Client: What are we starting from, and how does it sit?

Consultant: The target is a DUF3024 domain-containing protein from a Deltaproteobacteria bacterium, possibly just one domain of it, and the binder is a nanobody.

Target: MAAGREGDELMADFTEAYVRRALEPRLRGHGTIEVQQSGPSGFTIIHHYTSEWNGRPVSLPIARLRPNGNMLRLYWKRANGRWAPYQSNGHGQFVDSLDSCLKEIDADRWRCFWG

Starting design: QVQLQESGGGLVQAGGSLRLSCAASERTPSIIAMGWFRQGPGKEREFAAAISRDGELTYYADSVKGRFTISRDNDKNTVYLQMNSLKPDDTAVYYCAAYLPTTFTTKKIEGAYHYWGQGTQVTVSS

Folding the sequences together gives this model.
């Protein structure tokens, strides 16, 4: 980037780079992570990989984060294709810092995020 | 609310060095990056440098690359801007800023930073 970037691109780069460093190690080289804007102020985390079944590219939305005050509300995508609030213990919505959301996604305790 | 306090500004001869500091309040777990902007006389505020919360990612404007270094302390609540080989064109008010990803939008880089300090003056004499 010789001439610098618009602010939106720089902020997207920061968030994407931060998310990729937190999540890509668990992939052990199986694909990459992308962050896409989702609505006016939220974002979706996408796992891109090559299917071992048919060799075709797959883009799996694994998590969505939306602002809730100074924190983020975490969502997961159900098998029916709809986004649902993540509830780490089956109750109340998970609302926490980006770091906490990323730890929850990485751990995937309830097998919600990675398929 | 996050409060940012800059320090370290002052008067320095061209070729000299200064180190700016920015302390953030202890309630910053949502901040994922901090940085510095500057506004010279008669100019618009412009990006200078930024660093991620964990200190592993840094970005610099082309105008300061190789001369300025951004860093963080171990507790991640204070960022520093080491400014070497200063030139008269570096004269500006330097603002610390903090980015929260709660506004992942198409807004300008300034609009994406959620908190701003009051600024510290740096003056580089020829």
């Amino acid at each position: 980037m010789a001439a610098g970037r618009e602010g939106d691109e720089l902020m997207a780069d920061f968030t994407e780079a931060y998310v990729r460093r937190a999540l890509e190690p668990r992939l052990r080289g199986h694909g990459t992570i992308e962050v896409q804007q989702s609505g006016p102020s939220g974002f979706t985390i996408i796992h891109h990989y090559t299917s071992e079944w048919n060799g075709r590219p797959v883009s799996l939305p694994i998590a969505r984060l939306r602002p809730n005050g100074n924190m983020l509300r975490l969502y997961w995508k159900r098998a029916n294709g709809r986004w649902a609030p993540y509830q780490s213990n089956g109750h109340g919505q998970f609302v926490d810092s980006l770091d906490s959301c990323l730890k929850e996604i990485d751990a995937d305790r309830w097998r919600c995020f990675w398929g | 609310q996050v409060q940012l306090q800059e320090s370290g500004g002052g008067l320095v001869q061209a070729g000299g060095s200064l180190r700016l500091s920015c302390a953030a309040s202890e309630r910053t777990p949502s901040i994922i990056a901090m940085g510095w902007f500057r506004q010279g006389p008669g100019k618009e505020r412009e990006f200078a440098a930024a660093i991620s919360r964990d200190g592993e990612l840094t970005y610099y404007a082309d105008s300061v690359k190789g001369r300025f270094t951004i860093s963080r302390d171990n507790d991640k609540n204070t960022v520093y801007l080491q400014m070497n080989s200063l030139k008269p064109d570096d004269t500006a008010v330097y603002y610390c800023a903090a980015y929260l990803p709660t506004t992942f939008t198409t807004k300008k880089i300034e609009g994406a930073y959620h908190y701003w300090g009051q600024g510290t003056q740096v003056t580089v004499s020829s």

Structures and outcomes alike are computed, with each effect judged by comparing predicted interfaces rather than measured. Numbering runs sequentially along each chain, not by an antibody scheme.

The nanobody covers a target helix bearing L10, M11, F14 and T15. Its CDR2 lies against F14 and forms salt bridges, R53 to target D99 and D54 to target R21. CDR3 surrounds M11 and reaches the target's strands, while S30 in CDR1 hydrogen-bonds to the backbone of target loop residue N70.

Client: Can I order Y59G in the nanobody without losing binding?

Consultant: Yes, predicted binding holds about steady. Y59 in CDR2 rests on target L10 and F14. Glycine only grazes L10, but the pose shifts and binder I32 reaches target Y18. The ring seems dispensable, though the starting sequence remains the working design.

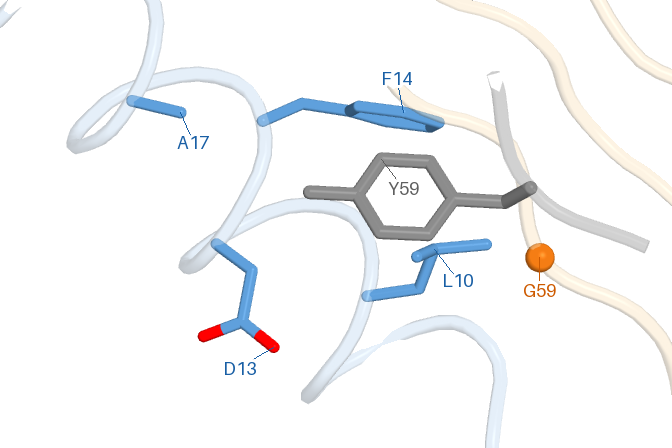
Y59G near target L10, D13 and F14, with the old side chain gray, the new residue orange and the target blue. Here and below, any dashes link polar atoms that lie close in one sampled model; the description keeps to bonds found in a majority of the models.

Client: Briefly, what is the expected effect of Y113F?

Consultant: It is expected to enhance binding, and we keep it. This CDR3 residue loses its hydroxyl and touches target M11 more lightly, while binder I32 picks up target Y18. A less polar ring may suit methionine, but the contacts don't clearly explain the gain.

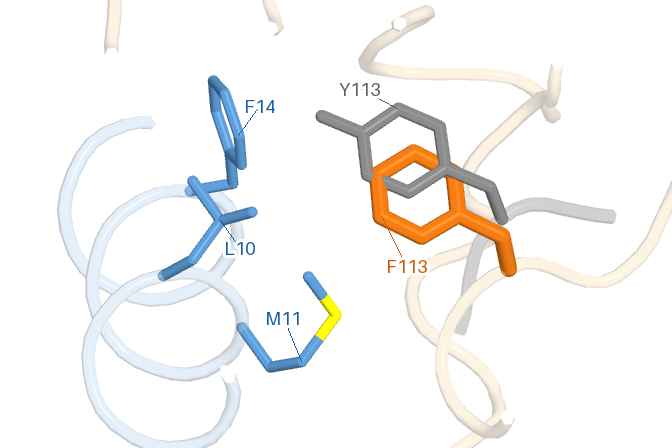
Y113F near target L10, M11 and F14.

Client: How does the L100Q variant bind compared with the working design?

Consultant: More weakly, by prediction, so L100 stays. This CDR3 leucine lies against target N70, which glutamine hardly reaches. Binder Y115 also loses its hydrogen bond to N70, and framework F47 leaves target L10. Leucine's shape probably serves better here than a flexible amide.

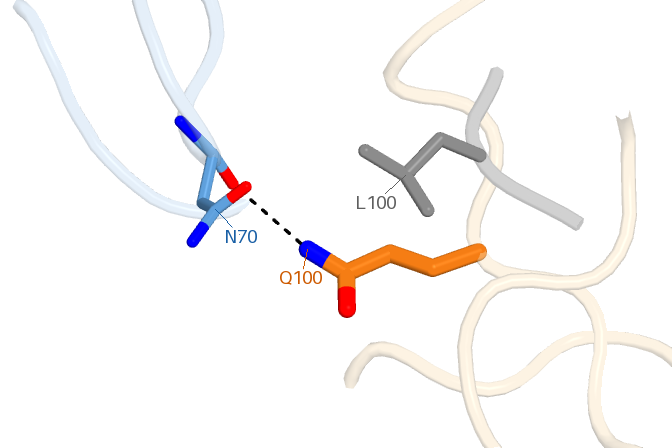
L100Q beside target N70.

Client: Is Y59L safe to order?

Consultant: Yes, modelled binding improves, and it joins the working design. Y59 at this point touches target L10 and F14 and hydrogen-bonds to D13. Leucine settles against M11 and F14 in a shifted pose, and binder L57 gains target R21, though two CDR3 contacts lapse. Since glycine is tolerated too, the hydrogen bond looks unnecessary, and a compact hydrophobe may fit best.

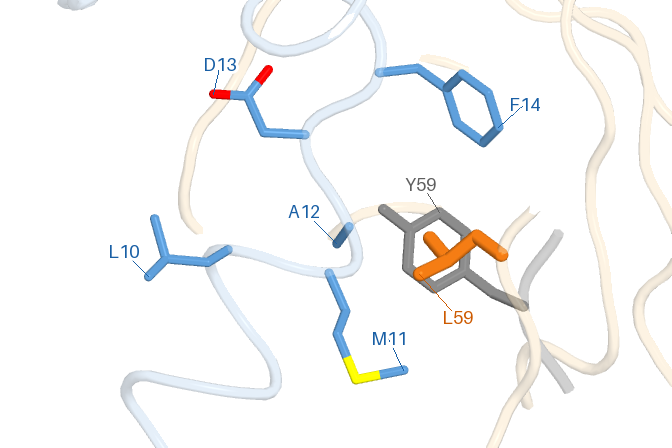
Y59L among target L10, M11, D13 and F14.

Client: What should I expect from Y99N/I109L?

Consultant: A large predicted loss, so both are dropped. In CDR3, Y99 hydrogen-bonds to target T15, while I109 has no consistent partner. The variant finds no reliable pose. Asparagine may be too short to replace tyrosine, but this round cannot separate the two mutations.

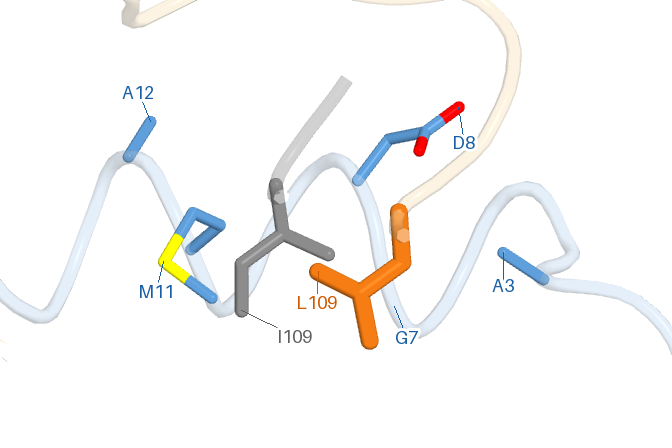
I109L near target G7, D8 and M11.

Client: How does P29S/I32L compare?

Consultant: It is predicted to bind more weakly and is set aside. In CDR1, serine merely brushes target S97, much as proline does. L32 keeps isoleucine's contacts with target Y18 and L98 and adds F14, but binder L57 loses target A17 and R21. Either mutation might be unsettling the neighboring loop.

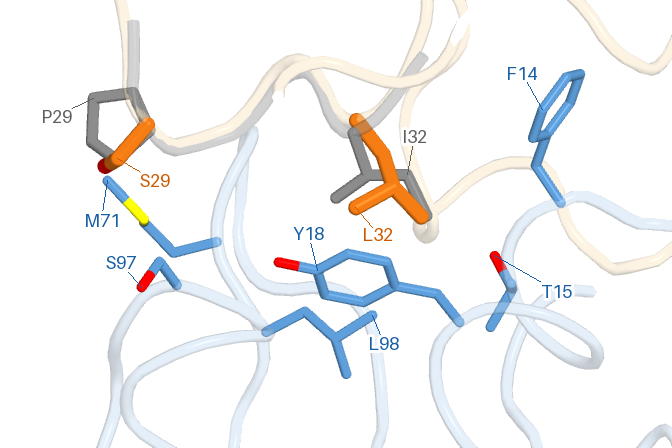
P29S/I32L near target F14, Y18, S97 and L98.

Client: Can I order T102F/F104V without worrying?

Consultant: No, predicted binding falls sharply, so neither is kept. In CDR3, F104 fills a site formed by target T15, V35, Q37 and F43, whereas valine reaches only P40. F102 trades threonine's contacts with target N70 and M71 for P67, and the pose shifts. Losing the ring at 104 is a plausible cause, but added bulk at 102 could contribute.

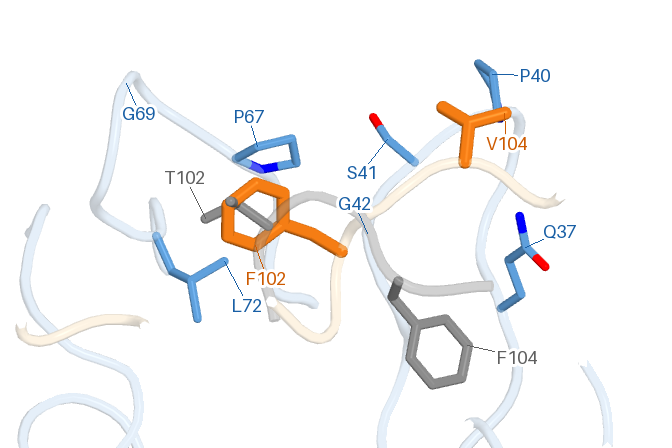
T102F/F104V near target Q37, P40, P67 and L72.

Client: For my report, what does S30I do?

Consultant: It is expected to diminish binding greatly, and S30 stays. Serine sits against target N70, and with isoleucine no dependable pose emerges. A branched, nonpolar side chain probably crowds this polar loop.

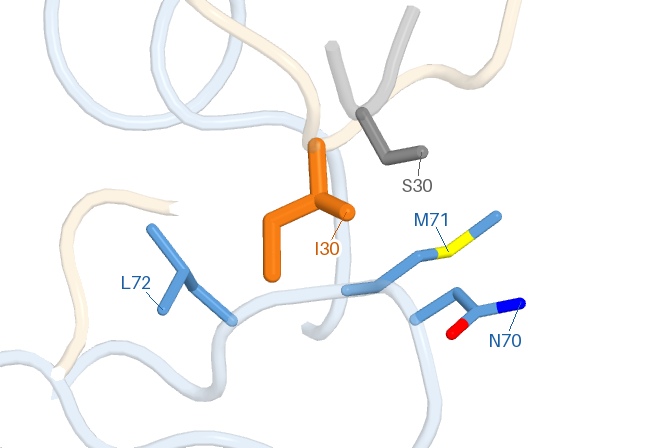
S30I near target N70, M71 and L72.

Client: Describe how P101Y binds relative to the working design.

Consultant: Far more weakly, as modelled, so proline remains. P101 in CDR3 rests on target L98, while tyrosine turns to L72. CDR1 gains some contacts, but binder S30, L100 and T102 all lose target N70. Proline's compact, rigid ring may hold the loop in shape for that cluster.

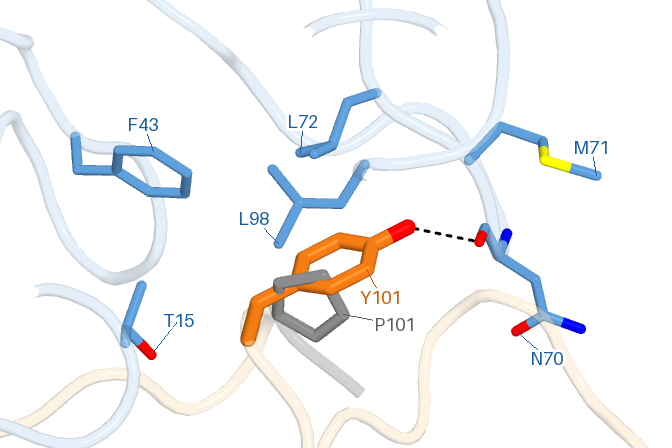
P101Y near target N70, L72 and L98.

Client: Would ordering Y99M cost me binding?

Consultant: Yes, the prediction is a drop, and we pass on it. Methionine lies across target L10, M11 and F14 but gives up tyrosine's hydrogen bond to T15. The pose moves, breaking the salt bridge from binder D54 to target R21. Extra nonpolar contact apparently doesn't compensate.

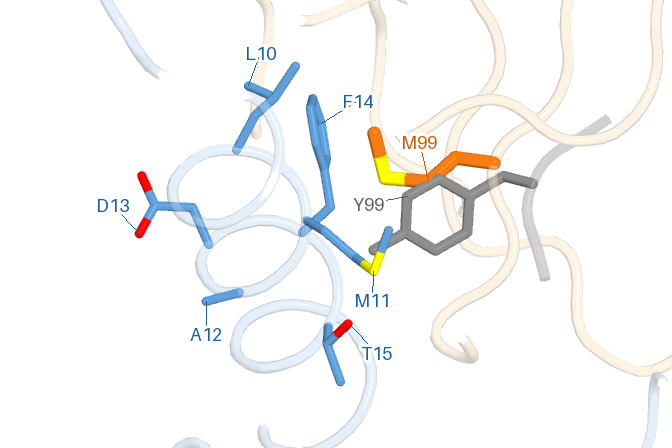
Y99M near target L10, M11, F14 and T15.

Client: And the short answer on Y99L?

Consultant: Binding is expected to weaken, so Y99 stays. Leucine meets target M11 and F14 but loses T15, and the shifted pose takes binder L57 off target R21. Both nonpolar replacements move the binder, suggesting that tyrosine's bond to T15 helps fix its position along the helix.

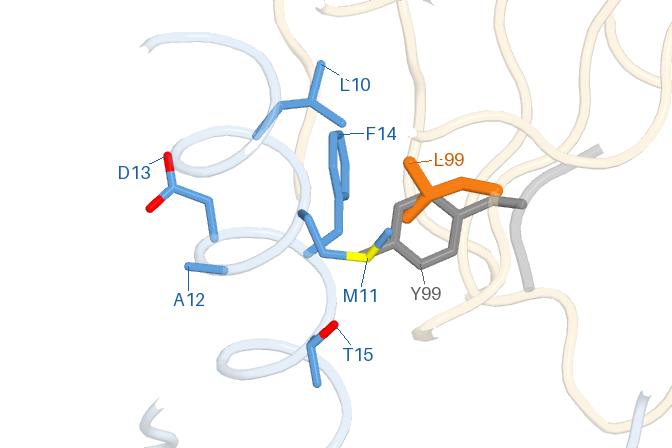
Y99L near target M11, F14 and T15.

Client: How does the T102I variant bind?

Consultant: More tightly, by prediction, and it is carried forward. Threonine touches target N70, M71 and L72, while isoleucine keeps N70 and leans on P67 instead. It retains threonine's branching without the hydroxyl, which may suit proline's nonpolar ring.

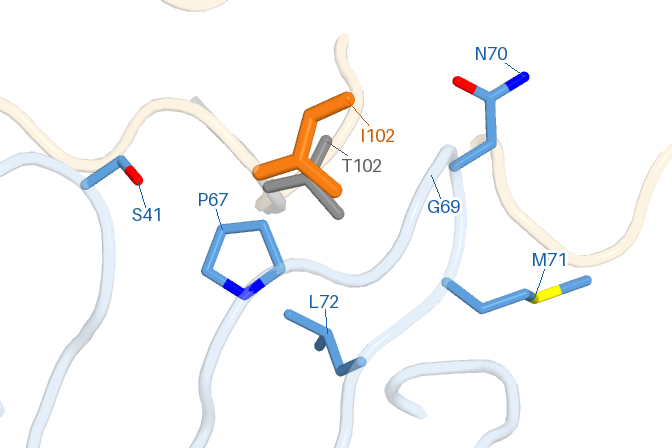
T102I near target P67, N70, M71 and L72.

Client: Can I safely order A50V/E56G?

Consultant: Yes, computed binding improves, and both enter the working design. In CDR2, valine reaches target F14, which alanine no longer touches consistently. Glycine gives up most of glutamate's contact with target R21, and binder F104 trades target V35 and S41 for G42. Better coverage of F14 is a reasonable explanation, but neither mutation is tested alone.

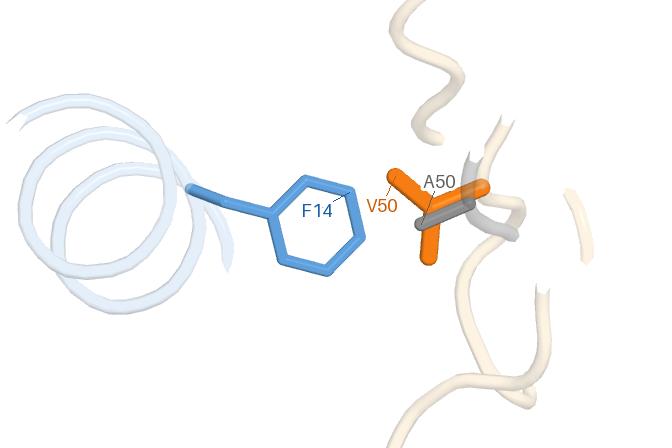
A50V beside target F14.

Client: What is the expected effect of T58I/F113W?

Consultant: Weaker predicted binding, so we drop both. Position 58 in CDR2 has no regular target contact either way, and tryptophan touches target M11 as phenylalanine does. The pose shifts, with binder S52 leaving target F14 and I109 leaving G7. The bigger ring may nudge the binder, though T58I could act indirectly.

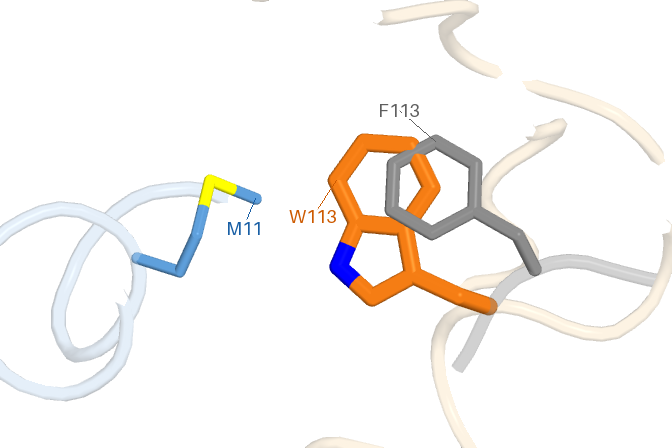
F113W beside target M11.

Client: How does G56W compare with the working design?

Consultant: It binds more weakly in the prediction, and glycine stays. Tryptophan lies against target R21, often a favorable pairing, but neighboring binder L57 loses both Y18 and R21. The new ring seems to gain its contact at leucine's expense.

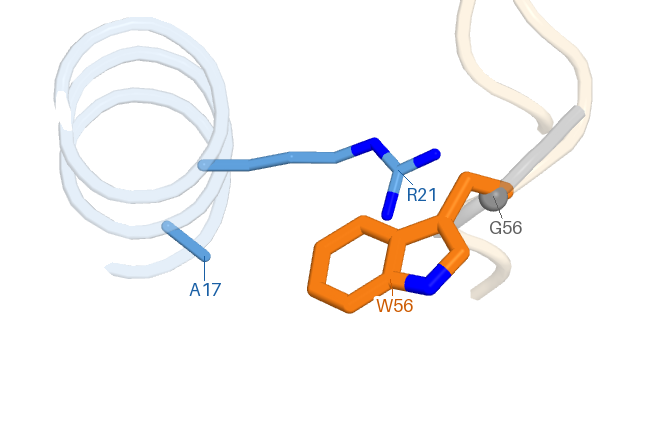
G56W near target A17 and R21.

Client: Could I order I102T and keep the binding?

Consultant: No, binding is predicted to drop, so I102 remains. Threonine touches the same target residues, P67 and N70, and binder K108 and I109 even gain backbone hydrogen bonds to target D8. The contacts alone don't explain the loss, but the reversal supports the earlier preference for isoleucine.

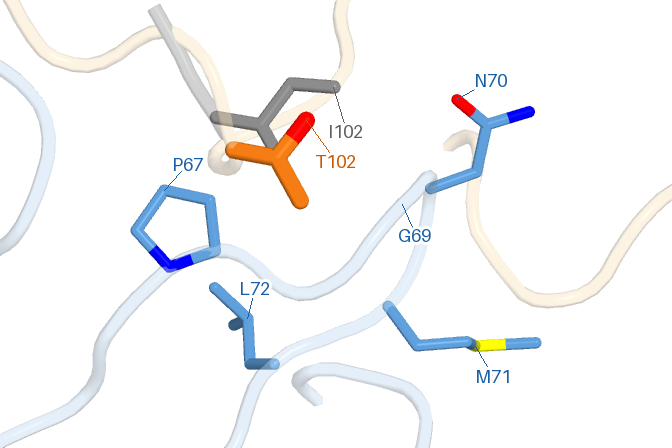
I102T near target P67 and N70.

Client: In short, what does S30N/A33K do?

Consultant: It is expected to diminish binding severely, and neither is kept. These small CDR1 residues meet target N70 and F14 respectively, and the variant has no trustworthy pose. Lysine may force charge and bulk against F14, or asparagine may crowd N70, as isoleucine seems to.

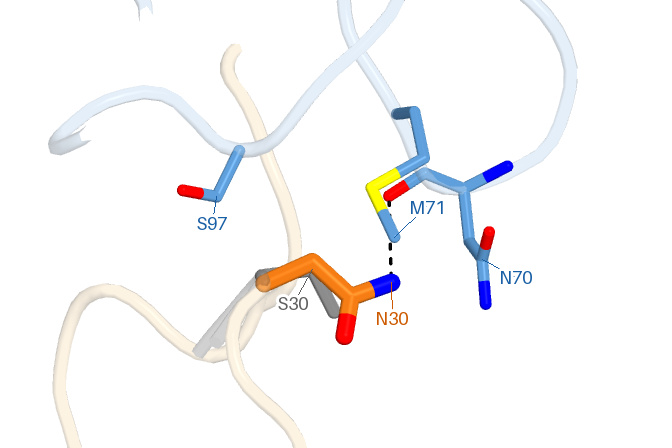
S30N near target N70, M71 and S97.

Client: Describe how the T105R variant binds.

Consultant: More tightly, as predicted, and we adopt it. Threonine in CDR3 touches target P40. Arginine instead forms a salt bridge with E9, hydrogen-bonds to Q37 and lies along A12. Its length and positive charge probably let it link the target's helix and strand, outweighing binder F104's lost contact with target G42.

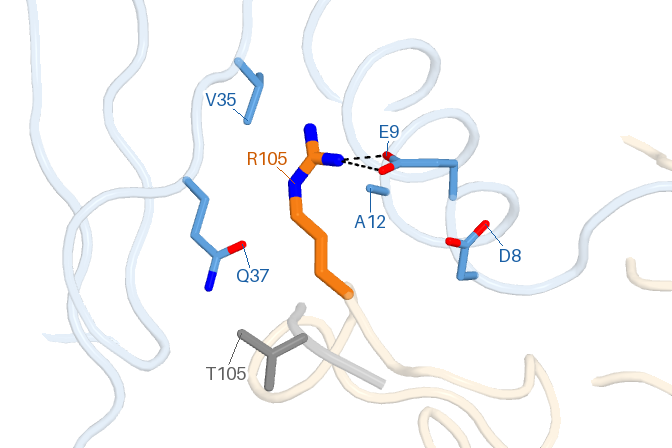
T105R near target E9, A12 and Q37, with the old binder laid onto the new pose.

Client: Which design comes out best overall?

Consultant: The one carrying A50V/E56G/Y59L/T102I/T105R/Y113F. It is predicted to bind far better than the start, with a confidently modelled interface.

Final design: QVQLQESGGGLVQAGGSLRLSCAASERTPSIIAMGWFRQGPGKEREFAAVISRDGGLTLYADSVKGRFTISRDNDKNTVYLQMNSLKPDDTAVYYCAAYLPITFRTKKIEGAFHYWGQGTQVTVSS

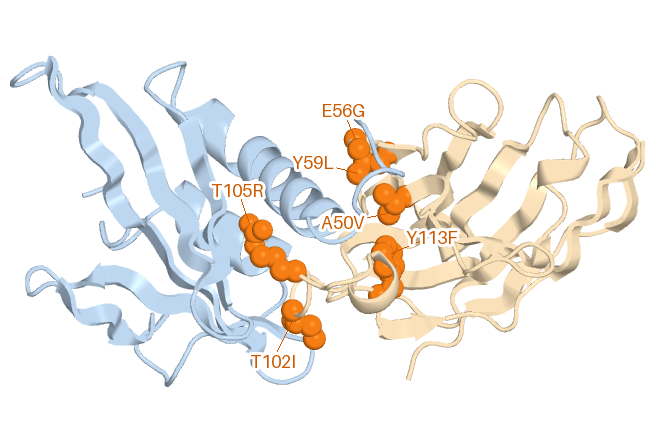
The whole final complex, target pale blue and binder pale orange, with side chains that differ from the start as orange spheres.

Client: So what does this target want from a binder?

Consultant: The predictions favor nonpolar coverage of the helix, held in place by a few polar contacts. Binder A33, V50 and L57 cover target F14, L59 meets L10, and I109 and F113 flank M11. Position 99 prefers tyrosine, bonded to target T15. Around these, binder R53, D54 and R105 pair with the opposite charges of target D99, R21 and E9.

Near target N70, the predictions favor a small serine at binder position 30, leucine at 100, proline at 101 and isoleucine at 102. F104 against target F43 looks worth keeping, though it is only changed in a pair. Avoid bulk at 30, 56 and 101, glutamine at 100, and nonpolar substitutes for Y99. A new contact is of little use if it dislodges its neighbors.